User: The target is a glycosyltransferase subfamily 4-like N-terminal domain-containing protein from Bacteroidota.

Target sequence: MNILITNIIIDNNSGTEMYVIELAIELKKRGHSVEVFTLNIGKSADLLRSHDINIVNRLKSLKKKPDIIHAHHNIVTALAANYFRNTPIVFFCT

Starting nanobody, numbered sequentially along the chain: EVQLQASGGGFVQPGGSLRLSCAASGAISSTASVGWFRQAPGKEREFVSAIDRPGRETHYYADSVKGRFTISRDNSKNTVYLQMNSLRAEDTATYYCAWADYRGGGRLLSYWGQGTQVTVSS

This is the structural model for those sequences.
Amino acid sequence: MNILITNIIIDNNSGTEMYVIELAIELKKRGHSVEVFTLNIGKSADLLRSHDINIVNRLKSLKKKPDIIHAHHNIVTALAANYFRNTPIVFFCT
Amino acid sequence: EVQLQASGGGFVQPGGSLRLSCAASGAISSTASVGWFRQAPGKEREFVSAIDRPGRETHYYADSVKGRFTISRDNSKNTVYLQMNSLRAEDTATYYCAWADYRGGGRLLSYWGQGTQVTVSS
């Protein structure tokens, strides 16, 4: 399954960011194709890249059309939803 | 129907300040999040700042503007502000605001405003 995770920023200062990073790694271990879209790429992105998970700040840089959007924040998700108009969205409670 | 109006742009010297406003016409949910974006000529639109929904007022900033820009909201006026201090030539762009609201059941509503021009030039 092609999964796009959205989170407004990825840097080194938030427990929510680490939760998203750990989720992405676990979903990849379970055999899913996982990419991350964020509005600000910081140092924490290195951990995703070390697990061969694509993280982008431009939707055009995604390698695959997602089957589902796993969402954390309205604004970043609205960008992804407008770009992938037929992809279902699931919001994480945080 | 909701429309957004971004305003407060203008010409300013480096080191100066401007305050942008994003006012909504119509009924916008009190659970909406707001973002500011900018686009310079020949560049892709980039994130500037966002504020989470009322009651969870986490403020987010792009690294290039942290410490210089401050986002705030006045819910009584359906308006979000971007206070821009210590402006630099690289801040020159058209600034856009957007509202987004998750309504449950996979429904995400979004509203996008017209831009306001900010020019930082000596």
């Amino acid at each position: 399954m092609n999964i796009l995770i959205t989170n407004i920023i990825i840097d080194n200062n938030s427990g929510t960011e680490m939760y998203v990073i750990e989720l992405a790694i676990e979903l990849k271990k379970r055999g899913h194709s996982v990419e991350v879209f964020t509005l600000n790429i910081g140092k924490s992105a290195d951990l995703l890249r070390s697990h061969d998970i694509n993280i982008v700040n431009r939707l055009k840089s995604l390698k695959k059309k997602p089957d589902i959007i796993h969402a954390h924040h309205n604004i970043v998700t609205a960008l992804a939803a407008n770009y992938f108009r037929n992809t279902p969205i699931v919001f994480f409670c945080t | 129907e909701v429309q957004l109006q971004a305003s407060g742009g203008g010409f300013v010297q480096p080191g100066g300040s401007l305050r942008l406003s994003c006012a909504a016409s119509g009924a916008i949910s009190s659970t909406a999040s707001v973002g500011w974006f900018r686009q310079a000529p020949g560049k892709e639109r980039e994130f500037v700042s966002a504020i989470d929904r009322p009651g969870r007022e986490t403020h987010y900033y792009a690294d290039s503007v942290k410490g210089r820009f401050t986002i705030s909201r006045d819910n009584s006026k359906n308006t979000v502000y971007l206070q821009m201090n210590s402006l630099r030539a690289e801040d020159t762009a058209t600034y856009y605001c957007a509202w987004a609201d998750y309504r449950g059941g996979g429904r995400l509503l979004s509203y996008w405003g017209q831009g306001t021009q900010v020019t930082v030039s000596s």

Reply: All structures and binding effects described here are predicted by computation, and none is measured.

User: The first step makes T31E and Y102L in the nanobody. Thr31 in CDR1 grazes target Asn74, and Tyr102 in CDR3 rests against target Phe91. What happens?

Reply: Predicted binding is weaker, so the starting design remains the parent sequence. Glu31 stays peripheral, and Leu102 still reaches target Phe91. Leucine may be a poorer partner for that ring than tyrosine, although the added charge at 31 could also be responsible.

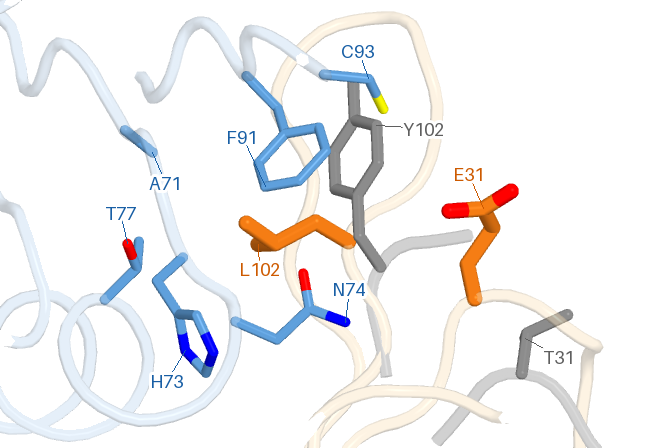
T31E and Y102L near target Asn74 and Phe91, with old side chains in gray, new ones in orange and target residues in blue. In every panel, a dashed line is a polar contact in that particular model; the text follows the consensus of the predictions, so the two can differ.

User: What about S33L with Y102I? Ser33 in CDR1 lightly touches target His73, Asn74 and Ile75, and Tyr102 meets target Phe91.

Reply: The pair is predicted to impair binding severely and is dropped. No reliable pose emerges, so contacts cannot explain the result. Leucine may be too large for the serine's space, but either substitution could be at fault.

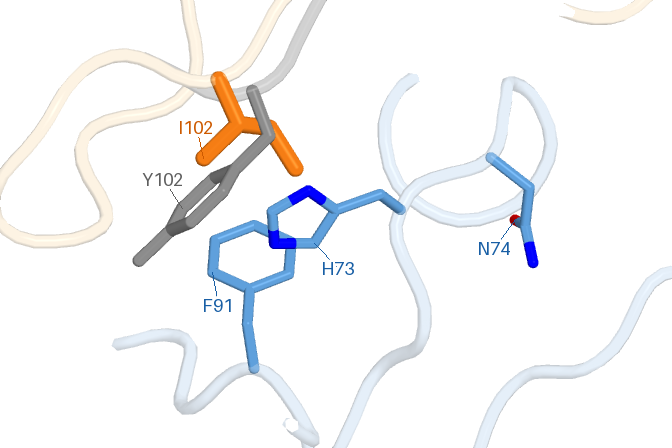
Y102I with target His73, Asn74 and Phe91.

User: Next come A50L in CDR2 and A98D in CDR3. Ala50 brushes target Ile8, and Ala98 brushes target Ile75.

Reply: This variant is predicted to bind far worse, with no dependable placement on the target, and is discarded. Crowding at 50 is plausible, as is the cost of putting a charge beside a hydrophobic isoleucine.

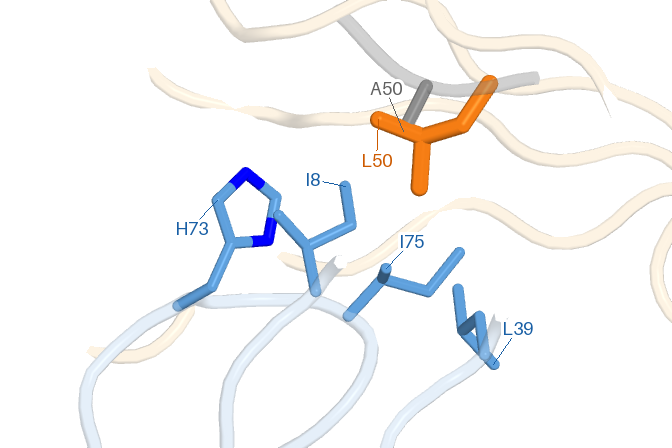
A50L with target Ile8, Leu39, His73 and Ile75.

User: How does V34I fare? Val34 in CDR1 has only marginal contact with target Ile75.

Reply: Predicted binding is essentially unchanged, and the parent sequence stays. Ile34 is just as marginal, so its extra carbon apparently adds nothing to the interface.

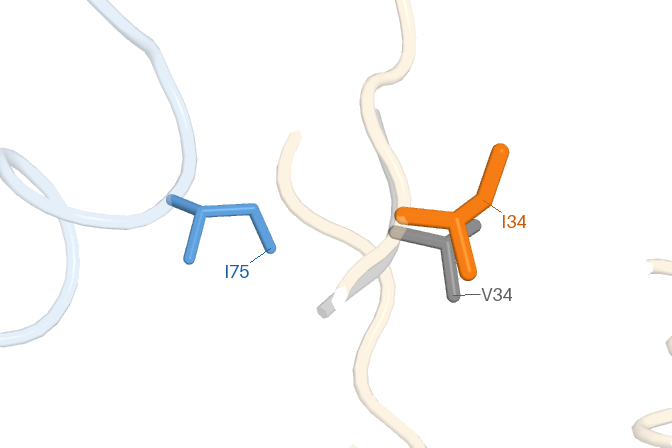
V34I with target Ile75.

User: Now take R53G with L108M. Arg53 in CDR2 has no lasting target contact, while Leu108 in CDR3 lies against target Asn74, Thr77 and Ala78.

Reply: Together they are predicted to improve binding, and this becomes the parent sequence. Met108 keeps the target's helical Thr77 and Ala78, gives up Asn74, and extends to Ala81 and the strand residue Phe91. Gly53 skims target His73, which the binder's Asp52 now also contacts, while Ala100 loses a backbone hydrogen bond to target Asn74.

Flexible methionine may bridge helix and strand better, and removing arginine may let CDR2 settle closer. Neither substitution can take the credit alone.

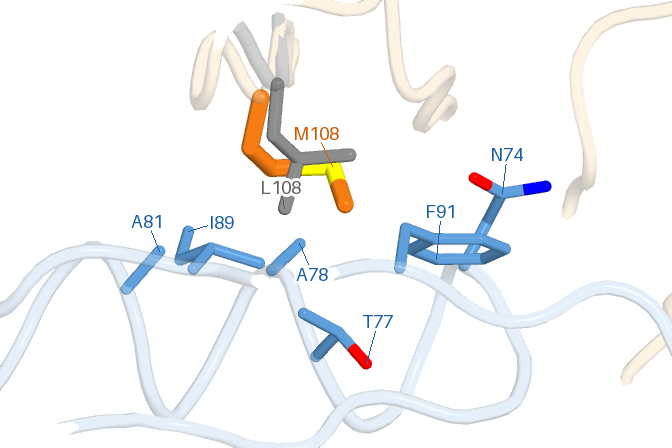
L108M with target Thr77, Ala78, Ala81 and Phe91.

User: What do R56L and M108Y do? Arg56 in CDR2 grazes target Asn74, and Met108 spans target Thr77, Ala78, Ala81 and Phe91.

Reply: They are predicted to impair binding and are not kept. Leu56 makes no persistent contact. Tyr108 touches target Asn74, Thr77, Ile89 and Phe91 but leaves both alanines, so a rigid ring may follow this surface less well. Losing the arginine could also matter.

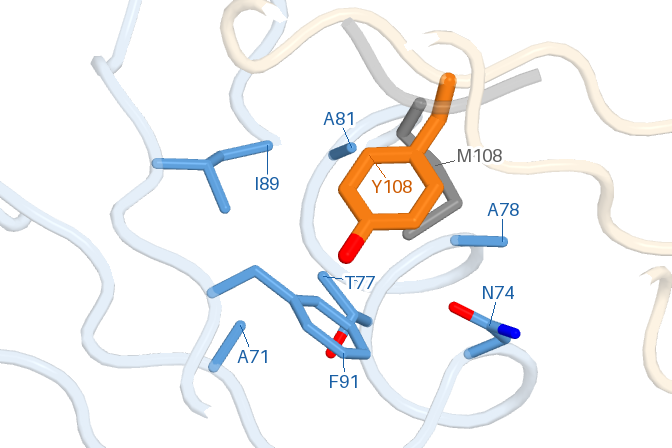
M108Y with target Asn74, Thr77, Ala78, Ala81, Ile89 and Phe91.

User: Consider V34P with R103L. Val34 brushes target Ile75, and Arg103 in CDR3 has no stable contact with the target.

Reply: Predicted binding is stronger, and both enter the parent sequence. Pro34 remains marginal and Leu103 still has no steady partner, though the binder's Met108 picks up target Asn74. Direct contacts explain little here, and either substitution might act through loop shape.

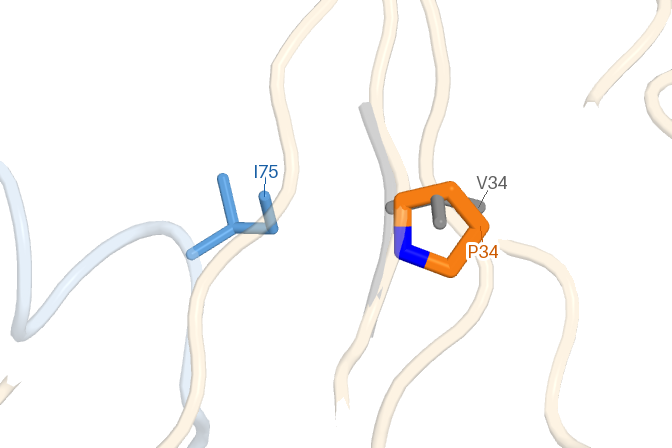
V34P with target Ile75.

User: And M108Y by itself? Met108 now contacts target Asn74, Thr77, Ala78, Ala81 and Phe91.

Reply: The variant is predicted to bind worse, so methionine stays. Here Tyr108 holds only target Ala78 and Ala81, and the binder's Phe47 loses target Ile8. Tyrosine covers part of methionine's patch in each background, which suggests that it is the wrong shape to span the whole.

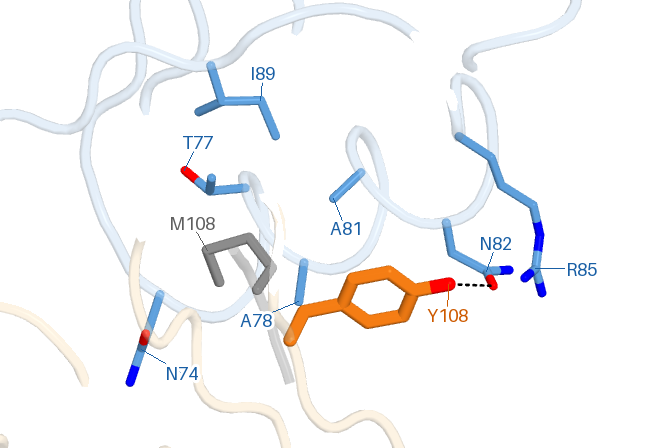
M108Y with target Asn74, Thr77, Ala78 and Ala81.

User: The next step combines P34V and D101V. Pro34 lightly touches target Ile75, and Asp101 in CDR3 lightly touches target Asn74.

Reply: Predicted binding is much weaker, and the parent sequence stands. Both valines make the same faint contacts, so the interface offers no clear explanation. Pro34 or Asp101 may support a loop conformation, but this pair cannot tell us which.

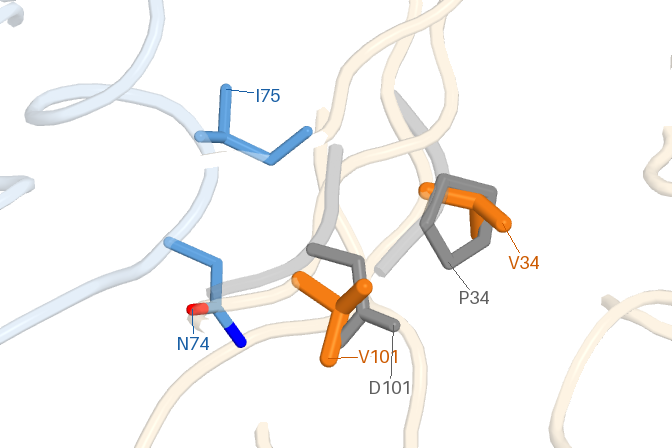
P34V and D101V with target Asn74 and Ile75.

User: What about G35V with D101E? Gly35 in CDR1 just reaches target Ile75, and Asp101 grazes target Asn74.

Reply: These are predicted to impair binding greatly and are rejected. Val35 does press against target Ile75, while Glu101 stays peripheral. However, the binder's Phe47 loses target Ile8 and Met108 loses target Phe91. Branched valine may push the surfaces apart, or replacing Asp101 may disturb CDR3.

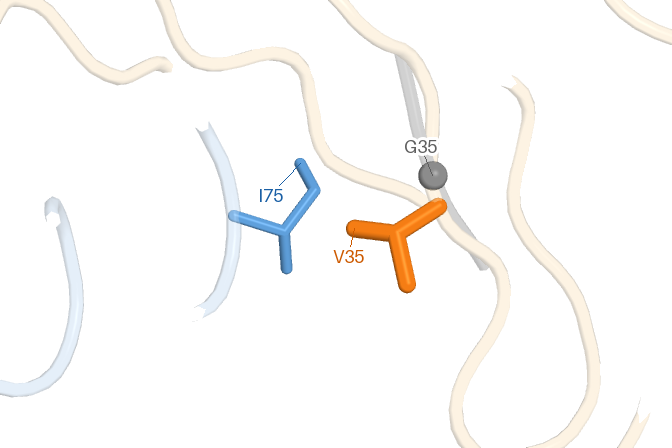
G35V with target Ile75.

User: Then A50I with R56S? Ala50 skims target Ile8 and Ile75, and Arg56 skims target Asn74.

Reply: This design is predicted to bind much worse and is set aside. Ile50 contacts both target isoleucines, and Ser56 has no steady partner. The binder's Phe47 loses target Ile8, and Asp52 loses its packing with target Asn74 and its hydrogen bond to the Ile75 backbone. Bulk at 50 may displace useful neighbors, in keeping with the Leu50 variant, though neither was tested alone.

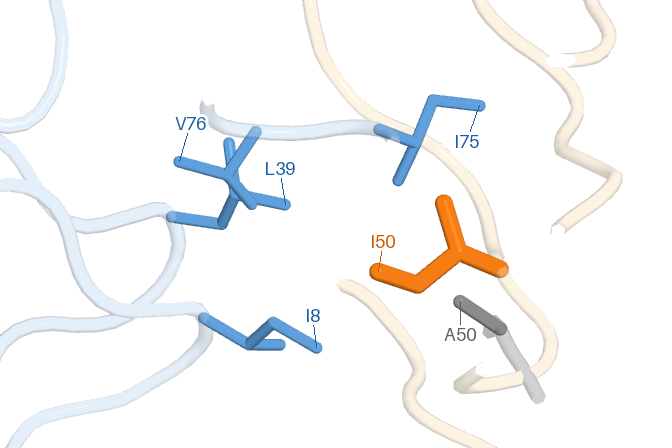
A50I with target Ile8, Leu39, Ile75 and Val76.

User: Next are Y102P and G106N in CDR3. Tyr102 meets target Phe91 and hydrogen-bonds through its backbone to target Asn74, while Gly106 brushes target Ile89.

Reply: Predicted binding is far weaker, so neither is carried forward. Pro102 trades both interactions for contact with target His73. Asn106 lies against target Ile89, and the binder's Arg107 gains hydrogen bonds to the backbone of target Ala81 and Arg85. Those gains may not offset the lost ring, and both substitutions restrict the loop's backbone.

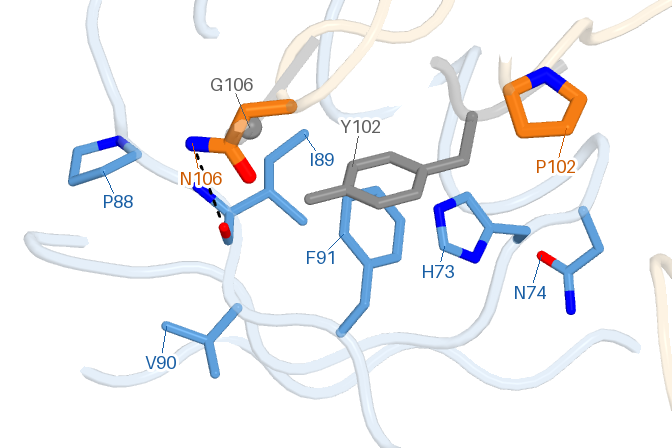
Y102P and G106N with target His73, Asn74, Ile89 and Phe91.

User: How about G53H with A100Y? Gly53 grazes target His73, and Ala100 in CDR3 sits against target Asn74 and Ile75.

Reply: The pair is predicted to impair binding sharply and is dropped. The complex has no trustworthy pose. Both substitutions put rings where very small residues approach the target, so crowding at either site is a reasonable guess.

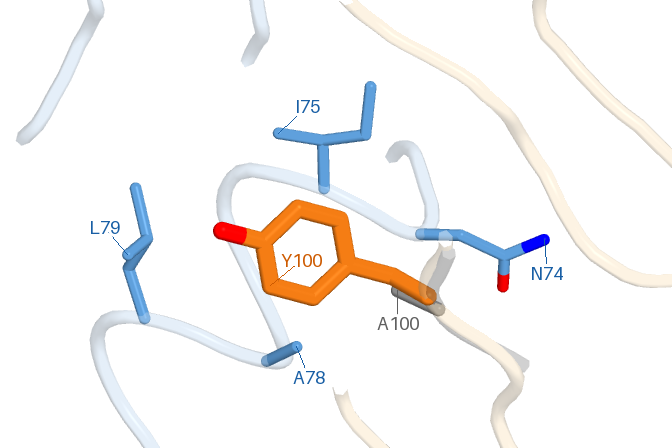
A100Y with target Asn74, Ile75, Ala78 and Leu79.

User: What follows from R56G and M108V? Arg56 brushes target Asn74, and Met108 covers target Asn74, Thr77, Ala78, Ala81 and Phe91.

Reply: The variant is predicted to bind far worse, leaving the parent sequence in place. Gly56 has no lasting contact. Val108 gains target Ile89 but loses Asn74 and Thr77, and the binder's Ser33 loses a hydrogen bond to target Asn74. Valine may be too short for the patch, although removing Arg56 again clouds the attribution.

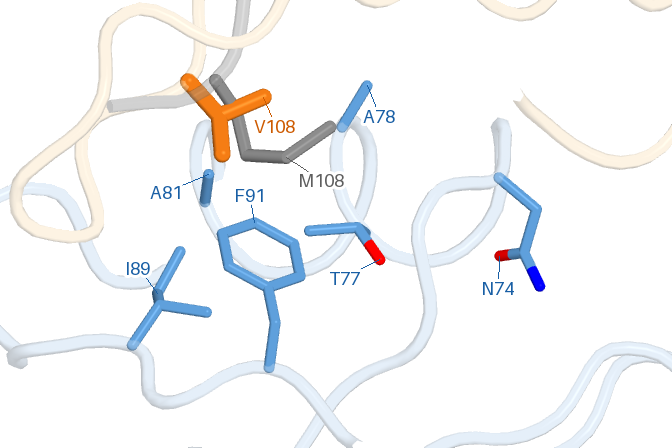
M108V with target Asn74, Thr77, Ala78, Ala81, Ile89 and Phe91.

User: And Y102V alone? Tyr102 has its contact with target Phe91 and its backbone hydrogen bond to target Asn74.

Reply: Predicted binding is weaker, so tyrosine stays. Val102 still touches target Phe91, but the hydrogen bond disappears. Tyrosine probably offers a broader packing surface and helps position the backbone.

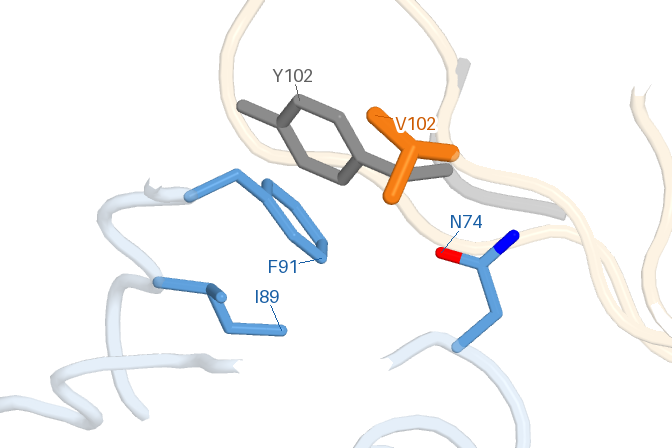
Y102V with target Asn74, Ile89 and Phe91.

User: What does G106Y do? Gly106 makes only faint contact with target Ile89.

Reply: It is predicted to impair binding and is not kept. Tyr106 lies along target Pro88, Ile89 and Val90, so the added contacts do not explain the outcome. The loop may need glycine's backbone freedom, which would also fit the Asn106 variant.

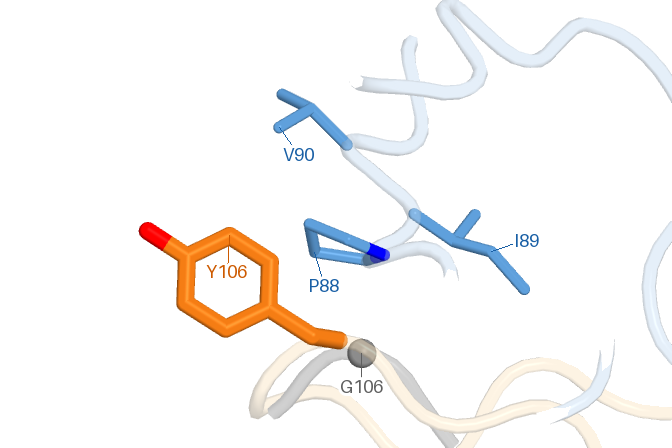
G106Y with target Pro88, Ile89 and Val90.

User: Now Y102F with M108H. Tyr102 engages target Asn74 and Phe91, and Met108 stretches from target Asn74, Thr77, Ala78 and Ala81 to Phe91.

Reply: Predicted binding is much weaker, and the pair is discarded. The pose shifts, rearranging the hydrogen bonds around target Asn74. His108 retains only the two target alanines, while Phe102 spreads over target His73, Asn74, Thr77, Ala78 and Phe91 without the backbone hydrogen bond. Polar histidine may vacate space that phenylalanine then occupies, but their effects cannot be separated.

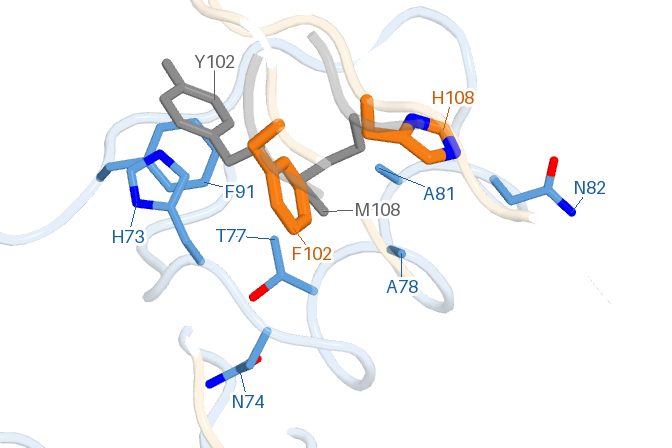
Y102F and M108H with target His73, Asn74, Thr77, Ala78, Ala81 and Phe91.

User: What about G35S? Gly35 only just reaches target Ile75.

Reply: This is predicted to improve binding and joins the parent sequence. Ser35 and the binder's Trp112 both now nestle against target Ile75, although Asp52 loses its hydrogen bond to that residue's backbone. Serine probably fills a small gap. Valine reached the same residue in a much poorer design, perhaps because it is bulkier, but that design also carried D101E.

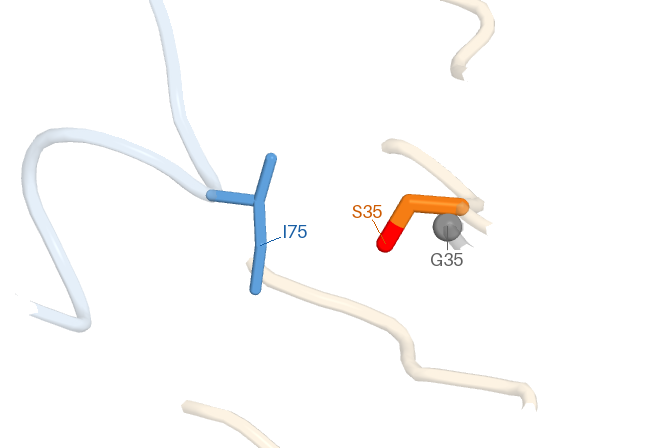
G35S with target Ile75.

User: And A100W? Ala100 lies against target Asn74 and Ile75.

Reply: The variant is predicted to bind far worse and is rejected, with no credible pose. There is probably no room for a large ring this close to the target helix, which also fits the Tyr100 variant.

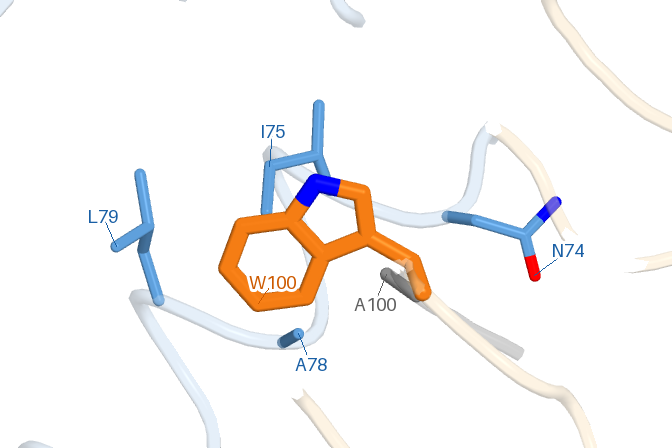
A100W laid onto the earlier design's pose, with target Asn74, Ile75, Ala78 and Leu79.

User: Which design is best overall?

Reply: The one carrying V34P, G35S, R53G, R103L and L108M. It has a confidently modeled interface and is predicted to bind far better than the starting nanobody.

Its sequence is: EVQLQASGGGFVQPGGSLRLSCAASGAISSTASPSWFRQAPGKEREFVSAIDGPGRETHYYADSVKGRFTISRDNSKNTVYLQMNSLRAEDTATYYCAWADYLGGGRMLSYWGQGTQVTVSS

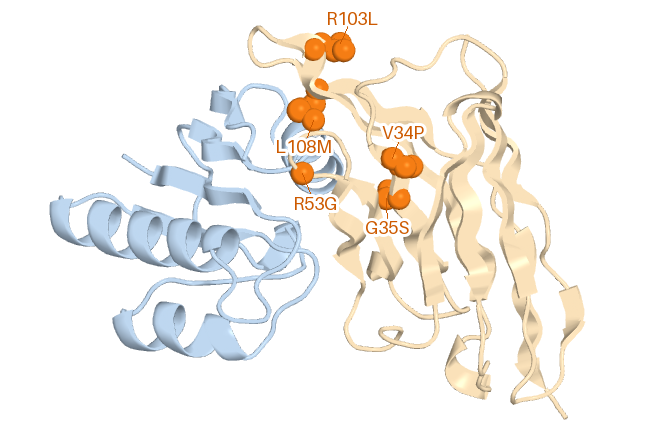
The final complex, with the target in pale blue, the binder in pale orange and side chains that differ from the start as orange spheres.

User: What does this target want from a binder?

Reply: The predictions favor close hydrophobic cover of target Ile8, Leu39, Ile75 and Leu79, supplied by the framework aromatics Phe37, Phe47, Tyr60 and Trp112. Target His73 and Asn74 take hydrogen bonds from binder Ser33, Asp52, Tyr60 and the Tyr102 backbone. Binder Glu44 forms salt bridges with target Arg58 and Lys60, and binder Lys66 with target Asp11. The framework positions were not varied, so their importance is inferred from contacts.

In the loops, the predictions favor small residues near target Ile75: serine at 35, alanine at 100 and probably alanine at 50. They prefer tyrosine at 102 beside target Phe91, glycine at 106, and flexible methionine at 108 to link the target's helix and strand. Pro34, Gly53 and Leu103 are worth retaining, although each arrived with another substitution.

They disfavor large rings at 100 and tyrosine at 106 or 108. Replacing Arg56 or Asp101 also looks risky, on the evidence of paired substitutions only. Extra bulk deserves particular caution, because several variants gain local contacts while their predicted binding weakens.